A lone tryptophan, set in a loop, is the landmark of this site on the Peptidase M15A C-terminal domain-containing protein. The binder is a 126-residue nanobody. Every structure and binding outcome described here comes from computation, not measurement.

Target sequence: MTNLTAHFTLEELTASDTARRRGIDNTPSAAVTANLRRTAEMLERVRDVLGGRPVRITSGYRAAALNRAVGGVPSSAHLSGLAADFVCPKIGTPLDICRAIRASPIEFDQLIQEGTWVHIGLAPIGAKPRRQVLTASFGSTSTTYSEGI

Starting nanobody: QVQLVESGGGLVQAGGSLRLSCAASGNISSMKIWGWYRQTPGSQRELVATIFIETDDPAGNTNYVDSVKGRFTISGDNAKNTVYLQMSSLKPEDTAVYYCNLVQFSRAGRDKEQYWGQGTQVTVSS

Numbering runs sequentially along each chain, not by an antibody scheme. At the start, the binder's framework covers target Thr116 and Phe138, and its CDR2 meets Arg56, Val87 and Pro89. Its CDR3 reaches from the target's tryptophan, Trp117, across Thr58 to the helix carrying Asp17 and Thr18. Each step is made from, and compared with, the best design so far, called the reference.

Step 1 builds Ser106 to Arg and Ala108 to Gly into CDR3, and the variant is predicted to bind neither more strongly nor more weakly. Arginine rests against target Asp17 as serine does, but also nears the like-charged Arg21, which may cancel any attraction. Position 108 has no lasting contact in either form. The reference stands.

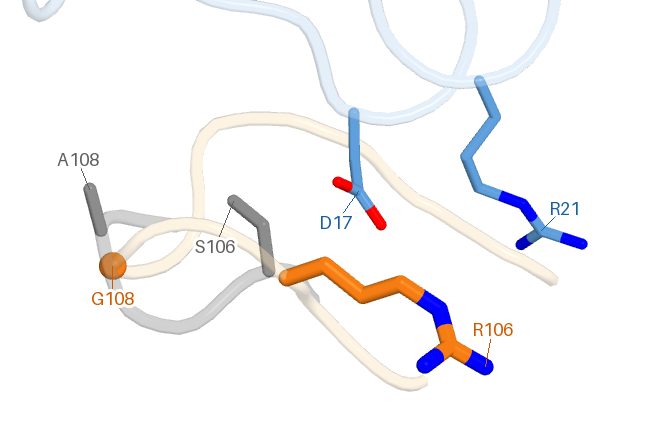
Ser106 to Arg and Ala108 to Gly, with old side chains in gray, new ones in orange, and target Asp17 and Arg21 in blue. Here and below, any dashes link polar atoms that lie close in one sampled model; some don't hold up in repeat predictions, and the text doesn't count them.

Step 2 changes Asp111 to Ser and Lys112 to Ser in CDR3, and for predicted binding this is detrimental. Binder Asp111 hydrogen-bonds to target Ser16, Asp17 and Thr18 at the start of a helix, a natural place for a carboxylate. Binder Lys112 forms a salt bridge with target Asp85 and lies against Thr58 and Trp117. The short, uncharged serines only graze the surface, and neither is kept.

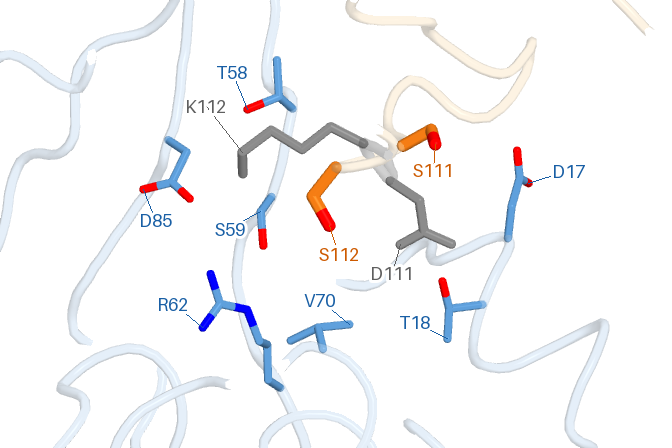
Asp111 to Ser and Lys112 to Ser, with target Asp17, Thr18, Thr58, Arg62 and Asp85.

In step 3, the thing to know about Phe52 to Tyr with Ser106 to Met is that it leaves the modelled interaction about the same. In CDR2, tyrosine keeps the aromatic packing on target Val87 and Pro89, so its hydroxyl seems tolerated. Methionine makes only glancing contact with target Asp17, where serine sits closer. The reference is unchanged.

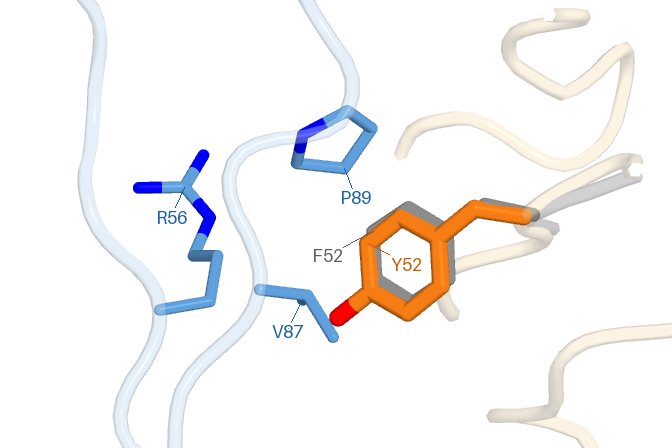
Phe52 to Tyr beside target Arg56, Val87 and Pro89.

Step 4 builds a variant with Asp57 to Glu in CDR2 and Asn101 to Leu in CDR3, and it is the weaker binder in the prediction. Leucine packs more fully on target Thr116 than asparagine does, but glutamate loses the salt bridge to target Lys90, and binder Asp111 stops packing on target Asp17. The losses may outweigh the gain, and both changes are dropped.

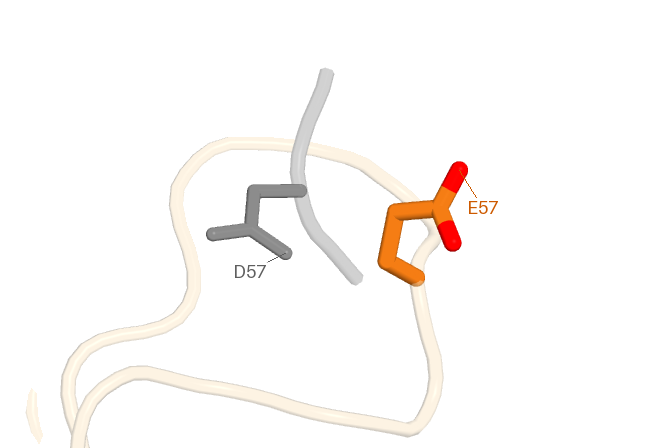
Asp57 to Glu, with the old binder laid onto the new pose and no target residue near enough to draw.

Step 5 pairs Phe52 to Arg with Gly109 to Ala, and as far as computed binding goes, this is severely detrimental. The variant cannot be placed reliably on the target, so its contacts are unknown. Binder Gly109, in CDR3, has no stable contact to lose. Putting a charge against nonpolar target Val87 and Pro89 is a plausible cause, though not an isolated one. The reference stays.

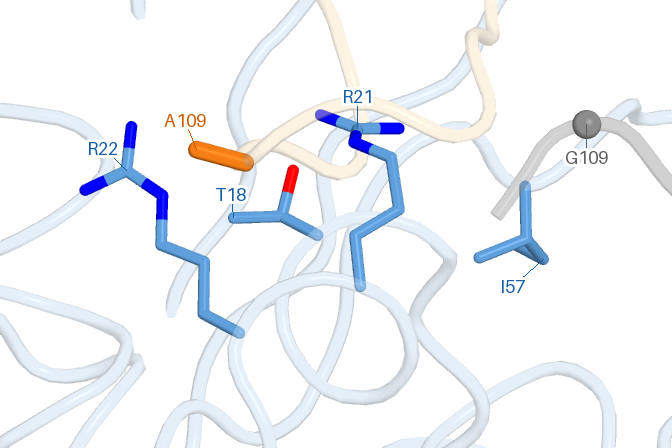
Gly109 to Ala, with the variant laid onto the earlier pose near target Thr18, Arg21, Arg22 and Ile57.

In step 6, the point about Asp111 to Glu with Lys112 to Arg is that it weakens the predicted interaction. Glutamate gives up the hydrogen bonds at the start of the helix and merely brushes target Thr58. Arginine finds no steady partner, so the bridge to target Asp85 goes. Both charges are conserved, which suggests that length and shape matter in this loop arrangement. Neither change is kept.

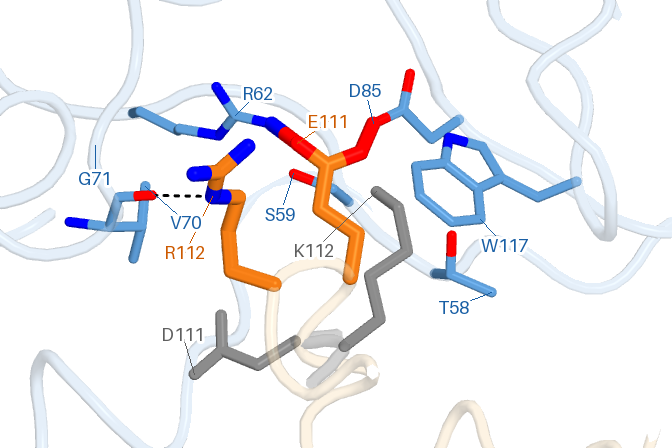
Asp111 to Glu and Lys112 to Arg, with the old binder laid onto the new pose near target Thr58, Arg62, Asp85 and Trp117.

Step 7 builds Gly109 to Phe and Arg110 to Asn into CDR3, giving the stronger predicted binder. Phenylalanine packs against target Glu12 and Ile57, where glycine offers nothing. Arginine only leans on target Glu12, whereas Asn110 hydrogen-bonds to Ser59 and the backbone of Ala15 and Gly60, and pairs its own backbone with Thr58. A compact polar residue seems to fit better here, though either change could supply the gain. This variant becomes the reference.

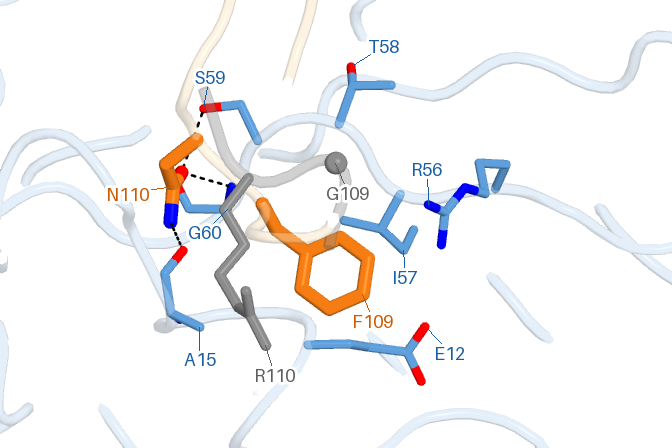
Arg110 to Asn and Gly109 to Phe, with the old binder laid onto the new pose near target Glu12, Ala15, Ile57, Thr58, Ser59 and Gly60.

Step 8 changes Phe105 to Gly and Phe109 to Tyr, both in CDR3, and for modelled binding this is beneficial. Position 105 leaves target Thr58 and just skims Asp17, while the ring at 109 moves from Glu12 and Ile57 onto Thr58. Binder Glu113 gains a salt bridge with target Arg21, although binder Asn110 loses its packing on Ser16 and its hydrogen bond to Ser59. Removing one ring may make room for the other. Both changes enter the reference.

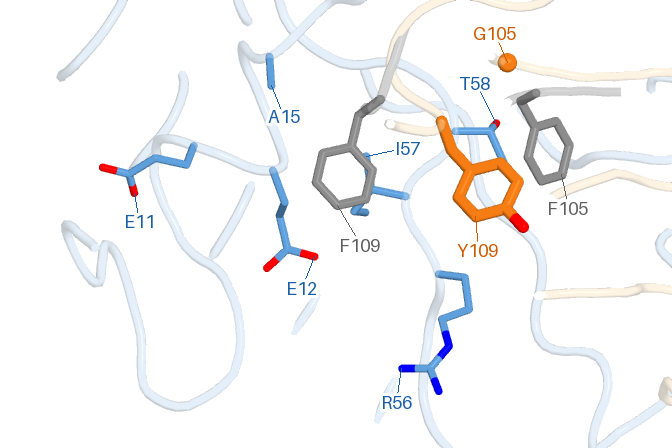
Phe109 to Tyr and Phe105 to Gly, with target Glu12, Ala15, Ile57 and Thr58.

In step 9, the thing to know about Tyr109 to Phe with Asp111 to Pro is that it strengthens the computed interaction. Phe109 stays on target Thr58 and adds a hydrogen bond between their backbones. Proline gives up aspartate's bonds to target Ser16 and Thr18 but stays against Val70, which binder Lys112 now reaches too. Unlike serine or glutamate, proline restricts the backbone and may steady the remodelled loop, but it is not tested alone. The pair is carried forward.

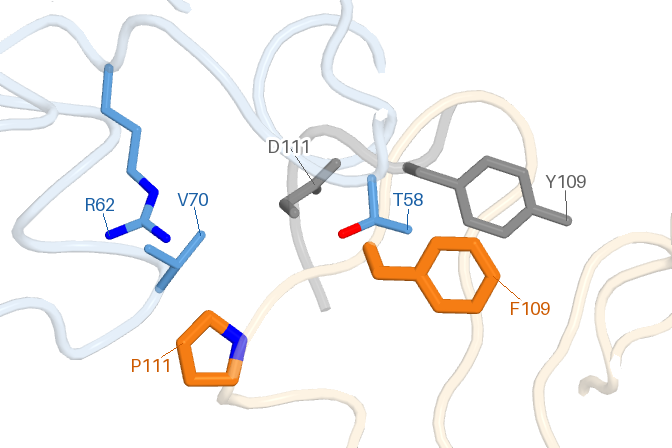
Tyr109 to Phe and Asp111 to Pro, with the old binder laid onto the new pose near target Thr58, Arg62 and Val70.

Step 10 builds Gly105 to Phe and Ala108 to Lys into the new reference, and the result is predicted to bind far more weakly. The restored ring returns to target Thr58 and the pose shifts. Binder Phe109 loses its backbone bond to Thr58, and binder Asn110 and Lys112 leave target Val70. Lysine, like alanine, makes only faint contacts. The two rings may be competing for one spot, and the variant is set aside.

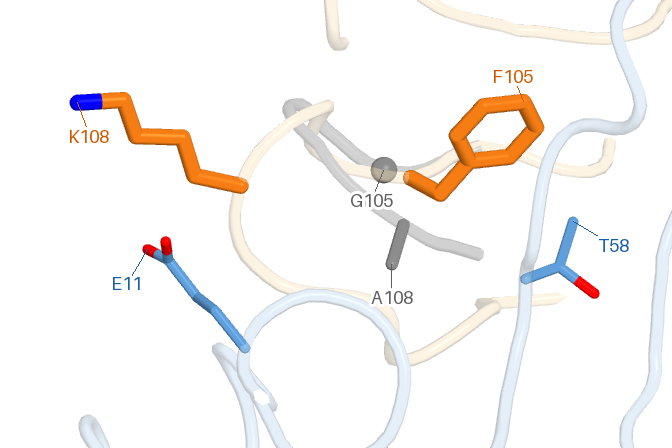
Ala108 to Lys and Gly105 to Phe, with the old binder laid onto the new pose near target Glu11 and Thr58.

Step 11 combines Val103 to Leu with Gly105 to Phe in CDR3, which is strongly detrimental to expected binding. Valine sits against target Trp117, but the longer leucine hardly engages it, and Phe105 again occupies target Thr58. The pose moves: binder Tyr37 gains contacts at target Gly115 and Thr116 but leaves Phe138, and binder Arg45 loses its backbone bond to Phe138. Added bulk in the loop appears to disturb even the framework. The reference holds.

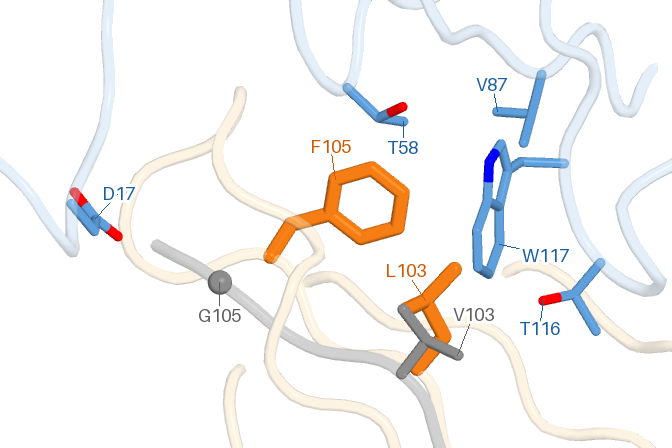
Gly105 to Phe and Val103 to Leu, with target Asp17, Thr58, Thr116 and Trp117.

In step 12, the effect of Glu54 to Asp with Gly105 to Phe is to weaken the predicted interaction greatly. The shorter CDR2 acid keeps its salt bridge with target Arg56. Phe105 settles on target Thr58, and binder Pro111 and Lys112 come off Val70, despite new CDR3 contacts with target Asp17 and Trp117. Phe105 is the likeliest cause, being common to three large losses, although it always has a companion change. Neither change is retained.

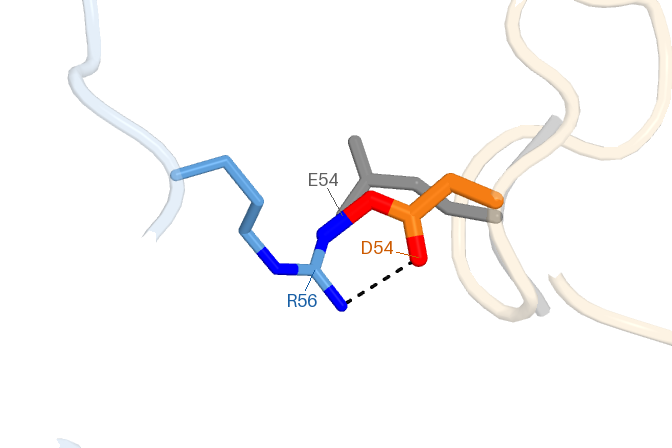
Glu54 to Asp beside target Arg56.

Step 13 builds a variant with Gly105 to Arg and Ala108 to Tyr, and it is much the weaker binder in the model. Arginine only skims target Asp17, as glycine does, while tyrosine packs on that residue more firmly than alanine. These contacts do not explain the loss. The reference remains.

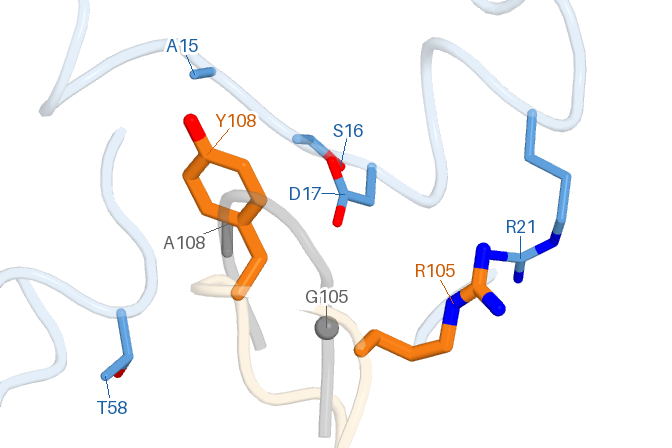
Ala108 to Tyr and Gly105 to Arg, with target Ala15, Ser16, Asp17, Arg21 and Thr58.

Step 14 changes Phe52 to Tyr and Glu54 to Lys, and as far as predicted binding goes, this is highly detrimental. Lysine replaces the salt bridge to target Arg56 with a close pair of positive charges. Tyrosine keeps target Arg56 and Pro89 but loses Val87. Since tyrosine is tolerated in step 3, the charge reversal is the more probable cause. Both changes are discarded.

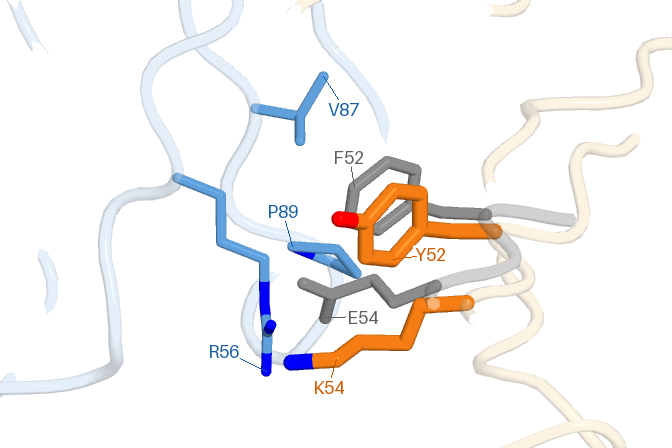
Phe52 to Tyr and Glu54 to Lys, with target Arg56, Val87 and Pro89.

In step 15, the point about Ser106 to Leu with Asn110 to Val is that it weakens the modelled interaction. In the current reference, Ser106 hydrogen-bonds to target Asp17 and Asn110 to target Thr18, roles that nonpolar side chains cannot fill. Leucine turns to target Thr58, and valine only grazes Arg62 and Val70. The backbone bond to Thr58 passes from binder Phe109 to Arg107, and binder Lys112 trades target Val70 for Asp85, suggesting that the loop slips. The reference is kept.

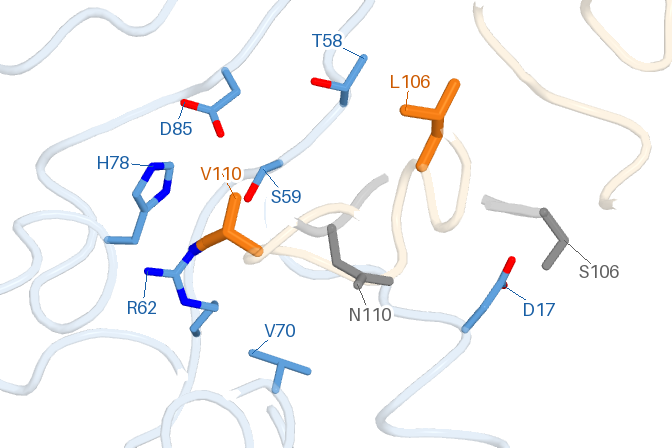
Asn110 to Val and Ser106 to Leu, with target Asp17, Thr58, Arg62, Val70 and Asp85.

Step 16 builds Thr50 to Lys and Phe52 to Tyr into CDR2, giving a far weaker predicted binder. Threonine lightly touches target Thr116, whereas lysine reaches Pro94 and the backbone of Gly115, and tyrosine loses contact with target Arg56. Other contacts appear, but framework Tyr37, Arg45 and Asn63 lose interactions with target Thr116, Phe138 and Gly92 respectively. The long, charged lysine may crowd this part of the interface. Neither change is adopted.

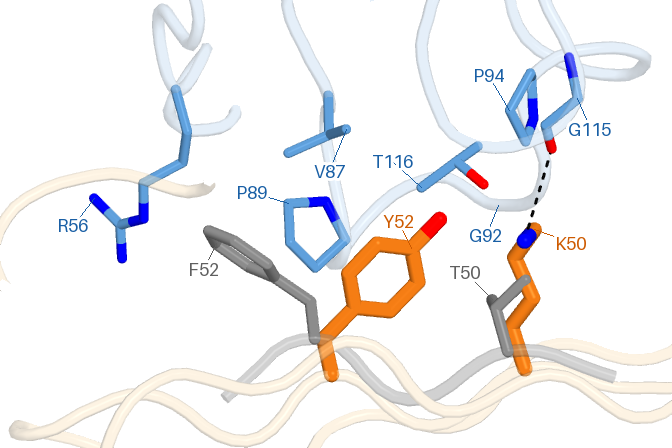
Phe52 to Tyr and Thr50 to Lys, with target Arg56, Val87, Pro89, Pro94, Gly115 and Thr116.

The best design overall is the reference from step 9, which differs from the start by Phe105 to Gly, Gly109 to Phe, Arg110 to Asn and Asp111 to Pro. It is predicted to bind far better than the starting nanobody, and its interface is modelled with confidence.

Final nanobody: QVQLVESGGGLVQAGGSLRLSCAASGNISSMKIWGWYRQTPGSQRELVATIFIETDDPAGNTNYVDSVKGRFTISGDNAKNTVYLQMSSLKPEDTAVYYCNLVQGSRAFNPKEQYWGQGTQVTVSS

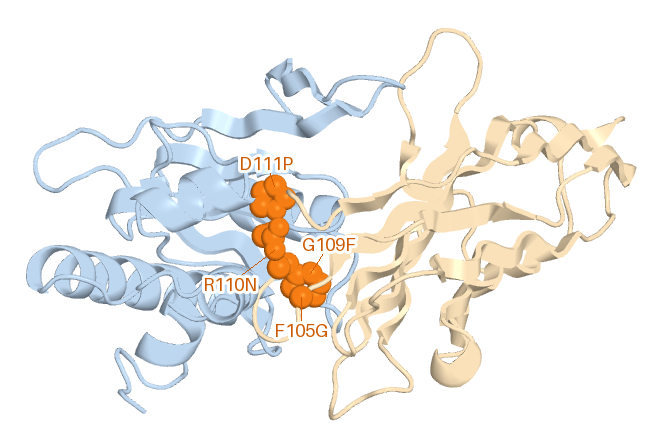
The whole final complex, with the target in pale blue, the binder in pale orange and the side chains that differ from the start as orange spheres.

Against this target, the predictions favor a CDR3 with glycine at 105 and an aromatic residue at 109 lying on target Thr58, ideally with their backbones paired. They favor small hydrogen-bonding side chains at 106 and 110, facing target Asp17 and Thr18, along with proline at 111 on Val70 and valine at 103 on Trp117. In CDR2 they favor an aromatic ring at 52 over target Val87 and Pro89, and an acid at 54 opposite Arg56. Framework Tyr37 and Arg45 on target Phe138, and Asn63 on the backbone of target Pro89 and Gly92, also carry the interface, though no step varies them.

The predictions disfavor a large residue at 105 once 109 holds target Thr58, a positive charge at 50, 52 or 54, and nonpolar replacement of 106 and 110 together. They also disfavor variants that win new contacts by displacing established ones. Because every step makes two changes, each preference for a single position remains an inference tied to the loop around it.